The starting design is a minibinder of 65 residues that sits with its first strand paired against a strand of its target, a DUF5085 domain-containing protein from Streptococcus. Its helices and loops make further contacts on either side. None of the binders described here has been made or assayed, and all structures and effects on binding are computed.

Target sequence: MAEITYGMNQSLMMSNVLSVNYNIVGDEIEVAFQDMIQTAVAAGYTPKSNPFYSCPHIGELEDGTYNITVYLPVHEDYLGKEEIMEGTAYNSYFLVPRMAGVRVTGEEAVDFDKGIYVLTKLLLDNDLEESTPVFYISSKINDVLYTDIMVGIRAKKD

Starting design: QIDPEEAYARGLIKYDLQFYKDKETGEYVLNVYRLLEPEPIETFRSKDLEAIKAKGREAEAEYLQ

Here is the predicted structure of the unmutated complex.
């Protein structure tokens, strides 16, 4: 059974982040990641870490697609590059200062669903609501793939 | 390493520079934001990439150190 851990005082802070919005079908996340990496490298950027993504909803759109944003931290200042793919944005800093998150192991939809359930319950139990899209950030530690499912939080209104 | 929230609270990270190309107008856009604020405090637009790069260097010196 996948082990789930969680936290309430997490944040994201990175520098030199490229982002692109994608419409994808099903589990095309890896295709979007490779497209983002290849485009960035062709434009002369050096990826600093793995790409990650956000989704404004936990679920698919009416037509079976997902609107996502892919983020790629890079080493270079974007201002020095000549080529830019339309639809690509650069930010010198990416910051979400207050987040709740859960870490899941496993790569199946059922593993992510368990993580989302825990995260949702955590927010409800603490009278919190989402202030950002949900972020999915994967890392591999000693050949084990972990995905951090994180969302910005704020106090719930009446 | 300083916790990102602590670094922000201590005034070490104050601004964000955003750069993109507007696909409707073909203009390069440089926005300066105070971090976590929804509206830019300055916006520069030009179809001339070198002009926007020059503005970007000025903005980096002024806002990012």
């Amino acid at each position: 059974m996948a082990e789930i851990t969680y936290g309430m005082n997490q944040s994201l802070m990175m520098s030199n982040v490229l982002s692109v919005n994608y419409n994808i079908v099903g589990d095309e996340i890896e295709v979007a990641f490779q497209d983002m990496i290849q485009t960035a490298v062709a434009a002369g950027y050096t990826p600093k870490s793995n790409p990650f993504y956000s989704c404004p909803h936990i679920g698919e759109l009416e037509d079976g697609t997902y609107n996502i944003t892919v983020y790629l931290p890079v080493h270079e200042d974007y201002l020095g590059k000549e080529e830019i793919m339309e639809g690509t944005a650069y930010n010198s800093y990416f910051l979400v200062p207050r987040m709740a998150g859960v870490r899941v192991t496993g790569e199946e939809a059922v593993d992510f669903d368990k993580g989302i359930y825990v995260l949702t319950k955590l927010l409800l139990d603490n009278d919190l609501e989402e202030s950002t899209p949900v972020f999915y950030i994967s890392s591999k530690i000693n050949d084990v793939l972990y995905t951090d499912i994180m969302v910005g939080i704020r106090a719930k209104k009446d | 390493q300083i916790d990102p929230e602590e670094a922000y609270a201590r005034g070490l990270i104050k601004y964000d520079l955003q750069f993109y190309k507007d696909k409707e107008t073909g203009e390069y856009v440089l926005n300066v934001y105070r971090l976590l604020e929804p509206e830019p405090i300055e916006t520069f637009r030009s179809k001339d990439l070198e002009a926007i790069k020059a503005k970007g260097r000025e903005a980096e010196a002024e806002y990012l150190q």

In the paired strand, binder Leu17 and Phe19 form backbone hydrogen bonds with target Ser92 and Tyr90, and binder Asp16 hydrogen-bonds to target Asn91, Ser92 and the backbone of Tyr93. On one flank, binder Tyr8, Ile13, Leu35 and Leu36 cover the patch formed by target Tyr93, Leu95 and Pro97. On the other, the binder's second helix lies along the target segment from Asp77 to Glu82.

The first candidate carries p.Glu60Val. Glu60, in the binder's second helix, rests on target Leu79 and lies close to the like charge of target Asp77. The mutant is classified as affinity-neutral in the prediction, and the starting design stays the best design so far. Val60 only grazes Leu79, so any relief from charge repulsion may be offset by poorer packing.

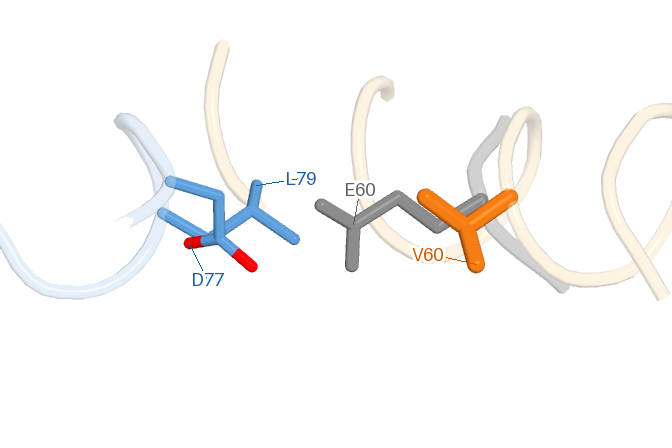
The p.Glu60Val change beside target Asp77 and Leu79, with the old side chain gray, the new one orange and target residues blue. Each close-up shows one of several predicted models, with close polar atoms joined by dashes; the text follows the consensus of the predictions, so the two can differ.

The change p.Ile13Thr alters a binder loop residue that leans on target Tyr93. The predicted outcome is a loss of affinity, and the change is dropped. Thr13 finds no lasting contact with the target, although binder Leu35 now reaches Tyr93. Threonine keeps the branching of isoleucine but brings a hydroxyl, which probably makes it a poorer partner for the aromatic ring.

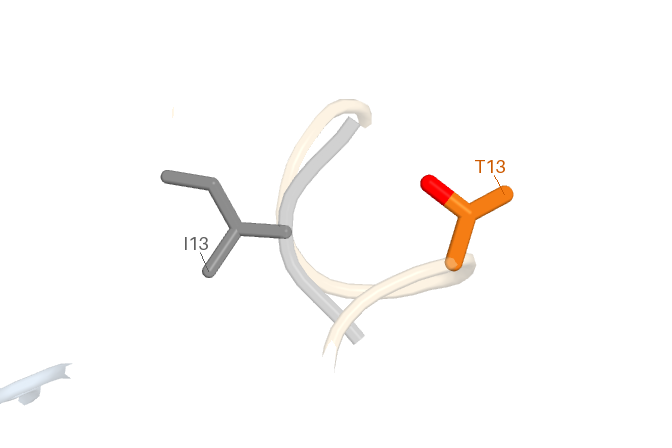
The p.Ile13Thr change, with the old binder superposed on the new pose and no target residue near enough to be drawn.

In p.Tyr20Met, the residue replaced lies in the binder's first strand, against target Ala89. Versus the best design so far, this variant is predicted to be the weaker binder, and it is set aside. Met20 still touches Ala89, and binder Lys53 gains a hydrogen bond to the backbone of target Lys81, so the contacts do not explain the decline.

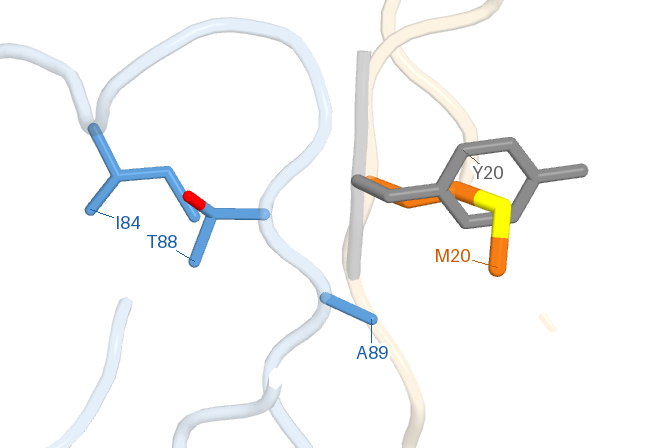
The p.Tyr20Met change near target Ile84, Thr88 and Ala89.

The next candidate combines p.Gln18Arg and p.Gly56Asp. Binder Gln18, in the first strand, lies against target Asn91, while Gly56, in the second helix, just brushes target Leu79. Relative to the best design so far, predicted binding deteriorates sharply, and the pair is rejected. No reliable pose emerges, so there are no new contacts to interpret. A carboxylate near Leu79 and the acidic Asp77 of the target is a plausible liability, but this candidate cannot separate the two changes.

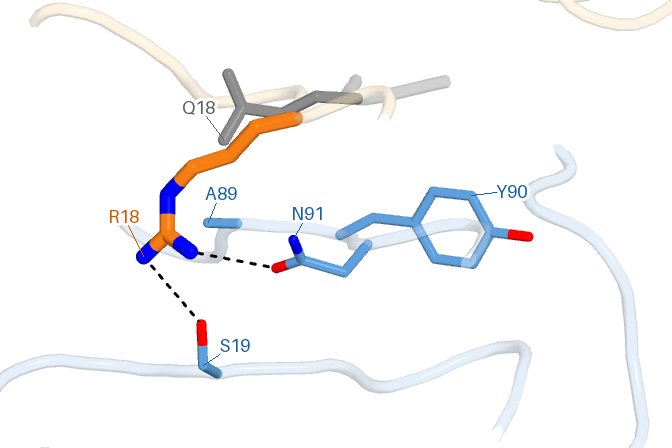
The p.Gln18Arg change with target Ser19, Ala89, Tyr90 and Asn91.

The change p.Lys21Gln falls further along the binder's first strand, where the lysine lies across target Ile84. The p.Lys21Gln form is expected to grip the target less tightly, so lysine stays. Gln21 holds no consistent contact, and binder Leu49 takes up Ile84 instead. The long hydrocarbon stem of lysine and its positive tip probably suit a target helix that is both nonpolar and acidic.

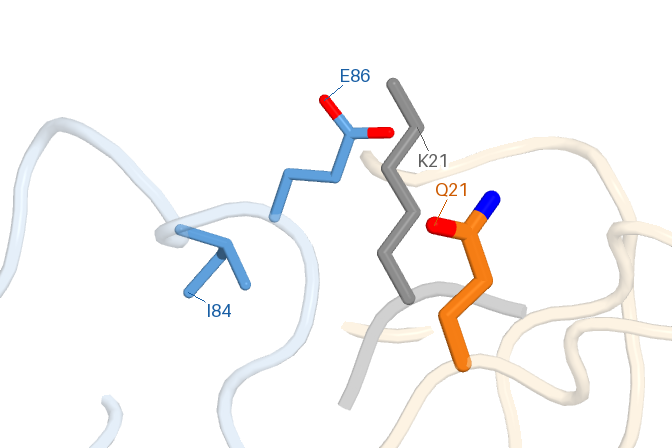
The p.Lys21Gln change beside target Ile84 and Glu86.

Another candidate pairs p.Tyr8Gln with p.Glu60Leu. Tyr8, in the binder's first helix, covers target Leu95, and Glu60 sits by target Leu79 and Asp77. Introduced into the binder, the pair gives a computed affinity that is compromised, and neither change is kept. Leu60 maintains the contact with Leu79, while Gln8 leaves Leu95 for target Tyr93. Since valine is tolerated at position 60, the lost aromatic cover on Leu95 is the likelier cause, though it is not isolated.

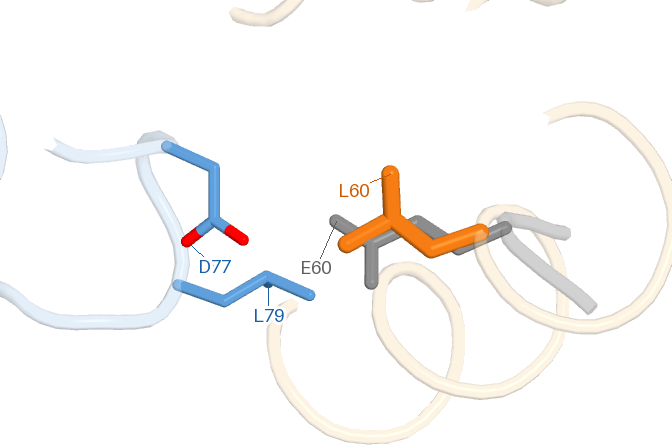
The p.Glu60Leu change next to target Asp77 and Leu79.

With p.Ile13Val, the binder loop residue resting on target Tyr93 is shortened by one carbon. The prediction classes this mutant as affinity-enhancing, and it becomes the best design so far. Val13 stays on Tyr93, binder Pro4 and Tyr8 now pack on that residue too, and the backbone of Pro4 hydrogen-bonds to it. Binder Asp16 gives up a hydrogen bond to target Ser92. Valine has nearly the shape of threonine but is wholly nonpolar, so it probably preserves the contact while leaving room for the first helix to close in.

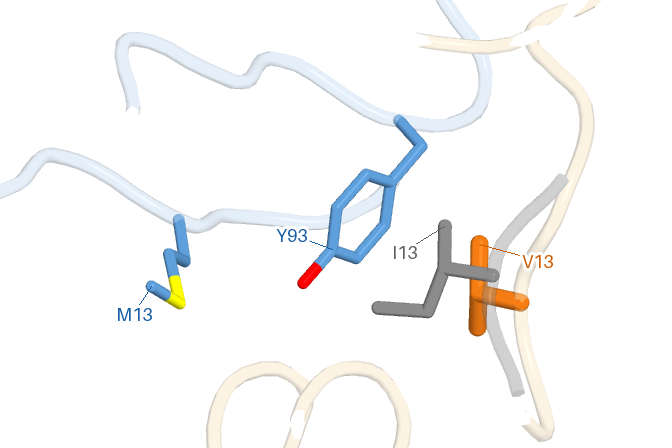
The p.Ile13Val change with target Met13 and Tyr93.

On this background come p.Glu5Arg and p.Gln18Arg. Glu5, in the binder's first helix, touches target Met13, and Gln18 touches target Asn91. The predicted outcome is a gain of affinity, and both changes are carried forward. Arg5 keeps the Met13 contact and hydrogen-bonds to the side chain and backbone of target Ser11, while Arg18 simply rests on Asn91. The reach and hydrogen-bond donors of Arg5 offer the more visible explanation, although it is not tried alone. That Arg18 is accommodated here also casts suspicion on Asp56 in the earlier pairing.

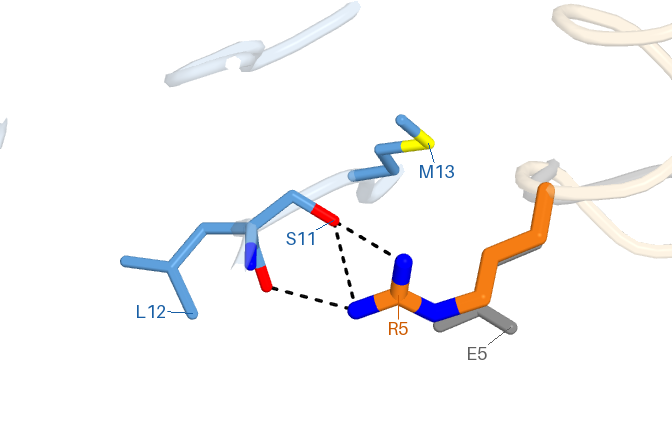
The p.Glu5Arg change facing target Ser11, Leu12 and Met13.

The following candidate brings together p.Pro4Trp and p.Leu35Trp. Binder Pro4 nestles against target Met14 and Tyr93, and Leu35, in a binder loop, covers target Tyr93 and Leu95. Versus the best design so far, the variant is predicted to be much the weaker binder, and it is discarded. Trp35 keeps the partners of leucine, but Trp4 moves over to target Leu95 and Pro97, and binder Arg5 loses both Ser11 and Met13. The added bulk of one or both rings appears to displace the first helix.

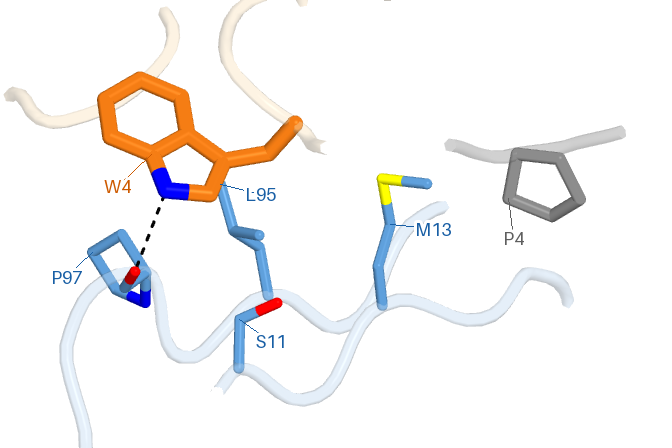
The p.Pro4Trp change with target Ser11, Met13, Leu95 and Pro97, the old binder superposed on the new pose.

The change p.Glu60Arg reverses the charge of a binder residue that now only skims target Asp77 and Tyr78. Relative to the best design so far, predicted binding persists essentially unchanged, and the change is not adopted. Arg60 forms a salt bridge with Asp77 and hydrogen-bonds to its backbone and to target Tyr90, while binder Lys53 loses its bond to the backbone of target Lys81. That loss, or the cost of taking charged groups out of water, may cancel the benefit.

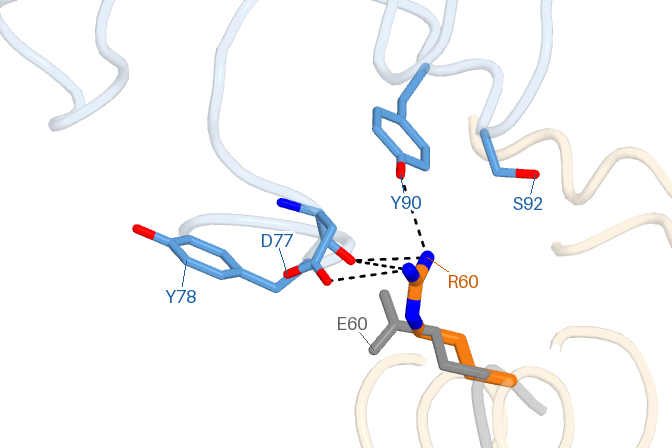
The p.Glu60Arg change among target Asp77, Tyr78, Tyr90 and Ser92.

In p.Tyr15Leu, the residue exchanged belongs to the binder's first strand and has only marginal contact with target Ser92 and Tyr93. The p.Tyr15Leu form is modelled to hold the target less tightly, and tyrosine remains. Leu15 is just as peripheral, so the contacts offer no explanation. The tyrosine may instead support the binder's own fold.

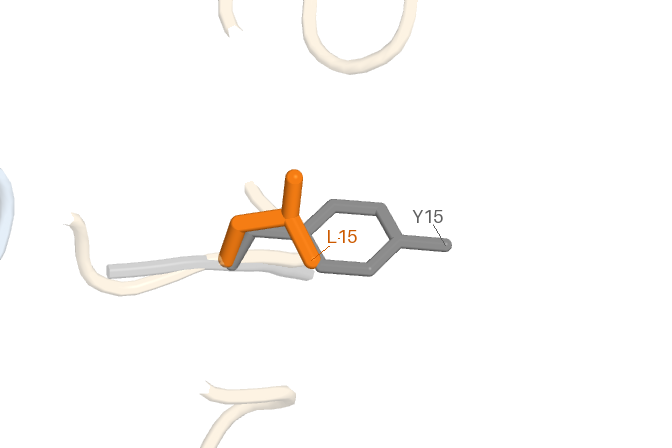
The p.Tyr15Leu change, with no target residue close enough to be shown.

Next, p.Val13Leu is joined with p.Asp16Tyr. Binder Val13 touches target Tyr93, and Asp16 hydrogen-bonds to target Asn91 and to the backbone of Ser92 and Tyr93. Together the changes give a predicted affinity that is severely compromised, and both are dropped. Leu13 and Tyr16 each pack on Tyr93, but the hydrogen bonds of Asp16 vanish, binder Pro4 leaves target Met14, and binder Arg5 releases target Ser11. A ring cannot mimic a compact carboxylate accepting bonds from a backbone, and the larger leucine may add crowding. Either could account for the result.

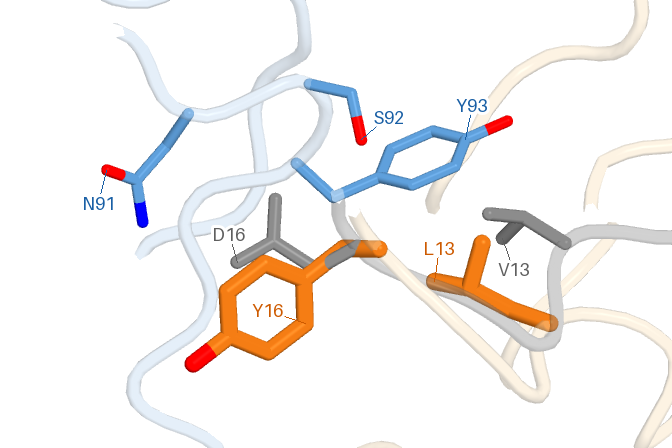
The p.Asp16Tyr and p.Val13Leu changes beside target Asn91, Ser92 and Tyr93.

A further candidate makes two binder side chains smaller, through p.Pro4Ala and p.Leu36Val. Pro4 meets target Met14 and Tyr93, and the loop residue Leu36 spans target Leu95 and Pro97. The mutant is classified as strongly affinity-reducing in the prediction and is not retained. Ala4 keeps the backbone hydrogen bond to Tyr93 but shifts its packing to target Met13, Val36 reaches only Pro97, and binder Arg5 again loses Ser11. Thinner nonpolar cover and the loss of proline's rigidity may both contribute.

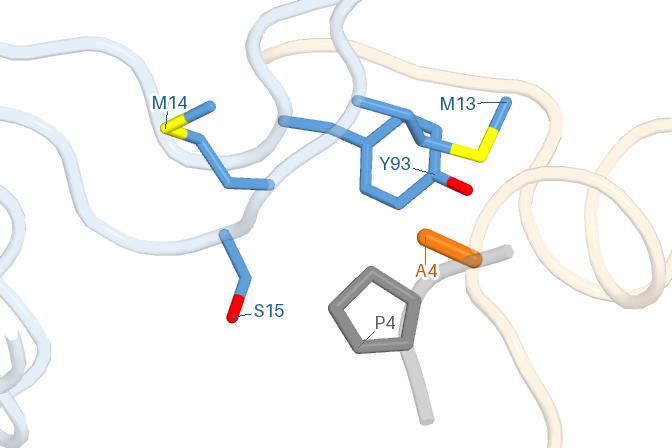
The p.Pro4Ala change with target Met13, Met14, Ser15 and Tyr93.

The changes p.Gly56Tyr and p.Glu60Arg lie one turn apart in the binder's second helix. Gly56 has no stable contact in the best design so far, and Glu60 merely skims target Asp77 and Tyr78. The predicted outcome is a gain of affinity, and both changes are kept. Tyr56 packs among target Asp77, Tyr78, Leu79 and Tyr90, hydrogen-bonding to Tyr90 and to the backbone of Asp77, while Arg60 forms a salt bridge with Asp77. Because Arg60 alone makes little difference on the same background, the gain probably comes from Tyr56 filling the space that glycine leaves empty, perhaps with help from the arginine.

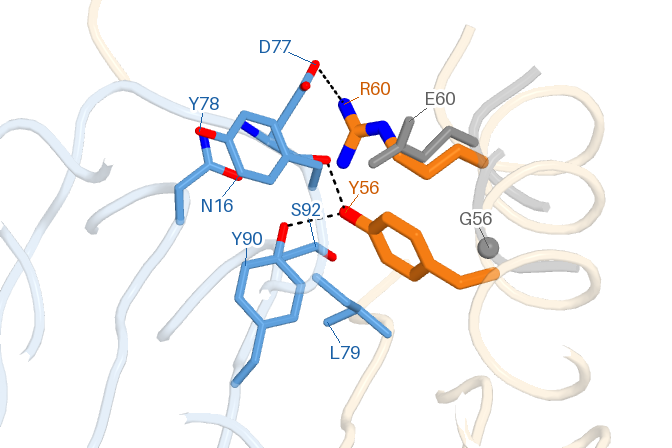
The p.Gly56Tyr and p.Glu60Arg changes with target Asn16, Asp77, Tyr78, Leu79, Tyr90 and Ser92.

Another pairing is p.Arg5Leu with p.Leu35Trp. Binder Arg5 hydrogen-bonds to target Ser11 and lies on Met13, while Leu35 covers target Tyr93 and Leu95. Versus the best design so far, this variant is expected to bind far more weakly, and it is rejected. Leu5 ends up against target Arg98, Trp35 extends to Met13, and binder Pro4 is drawn off target Met14 and Tyr93. The first helix has apparently slipped, whether because leucine cannot bond to Ser11 or because tryptophan intrudes.

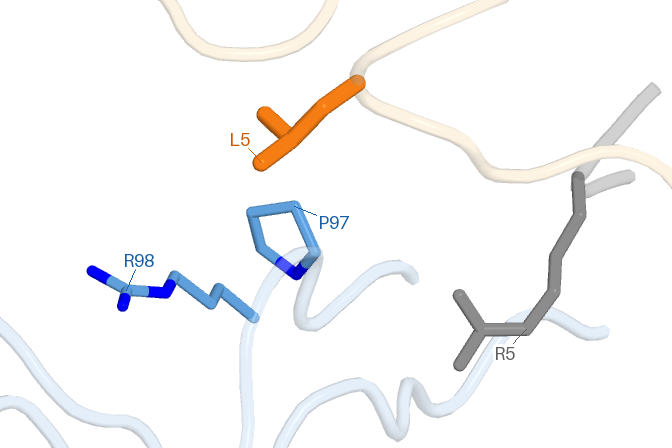
The p.Arg5Leu change near target Pro97 and Arg98, with the old binder superposed on the new pose.

The change p.Leu64Lys lies near the binder's C terminus, where the leucine makes glancing contact with target Ser92. Relative to the best design so far, computed binding stays about the same, and leucine is left in place. Lys64 settles on no target residue, which suggests that this position contributes little to the interface.

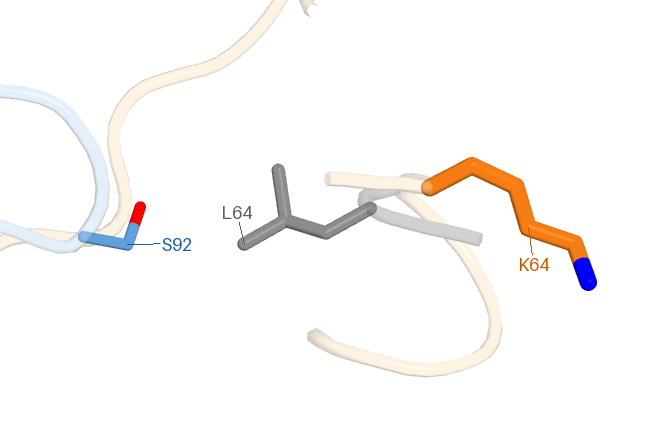
The p.Leu64Lys change beside target Ser92.

In the candidate with p.Tyr28Glu and p.Leu49Tyr, both sites face a helix of the target. Tyr28, in the binder's second strand, lightly touches target Glu82, Met85 and Glu86, and Leu49, in its second helix, packs on Glu82 and Met85. This form is predicted to grip the target far less tightly, and neither change is kept. Glu28 makes no lasting contact. Tyr49 leaves Met85 and hydrogen-bonds to the backbone of target Gly80 and Lys81, while binder Lys53 loses its bond to Gly80 and binder Phe19 loses target Leu79. The new ring may disturb the local packing, and the new carboxylate may be repelled by the target's glutamates.

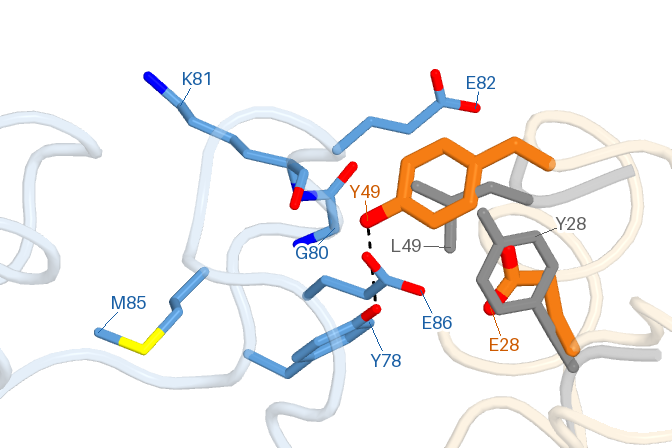
The p.Leu49Tyr and p.Tyr28Glu changes with target Tyr78, Gly80, Lys81, Glu82, Met85 and Glu86.

The best design overall carries p.Glu5Arg, p.Ile13Val, p.Gln18Arg, p.Gly56Tyr and p.Glu60Arg. It is predicted to bind far better than the starting design, and its interface is modelled with confidence.

Final design: QIDPREAYARGLVKYDLRFYKDKETGEYVLNVYRLLEPEPIETFRSKDLEAIKAKYREARAEYLQ

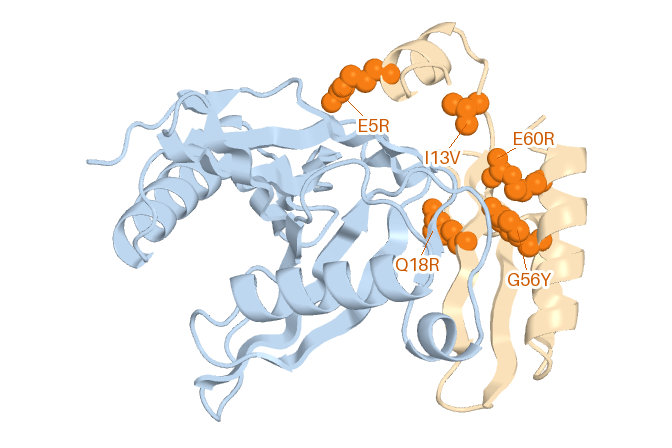
The whole final complex, with the target pale blue, the binder pale orange and the side chains that differ from the start as orange spheres.

For this target, the predictions favor a paired strand with close packing on both flanks. At the center, binder Leu17 and Phe19 hold the backbone pairing with target Ser92 and Tyr90, and position 16 appears to need a compact hydrogen-bond acceptor such as aspartate. Binder Tyr15 and Tyr20 are best kept, although their contacts do not reveal why, as is Lys21, which ends in a salt bridge with target Glu86.

Around target Met13, Tyr93 and Leu95, the favored binder has a small nonpolar valine at position 13, proline at 4, an aromatic ring at 8 and leucines at 35 and 36, with a long donor such as arginine at 5 to reach target Ser11. On the other flank, it has tyrosine at 56 to fill the space beside target Leu79 and Tyr90, and leucine at 49 against target Met85. Arginine at 60 complements target Asp77, though on its own that position is permissive, as is position 64.

The predictions disfavor a polar residue at binder position 13. With the caution due to changes made in pairs, they also argue against tryptophan at 4 or 35, trimming Pro4 and Leu36, a bulky ring at 16 or 49, and new acidic residues at 28 or 56, facing the acidic flank of the target.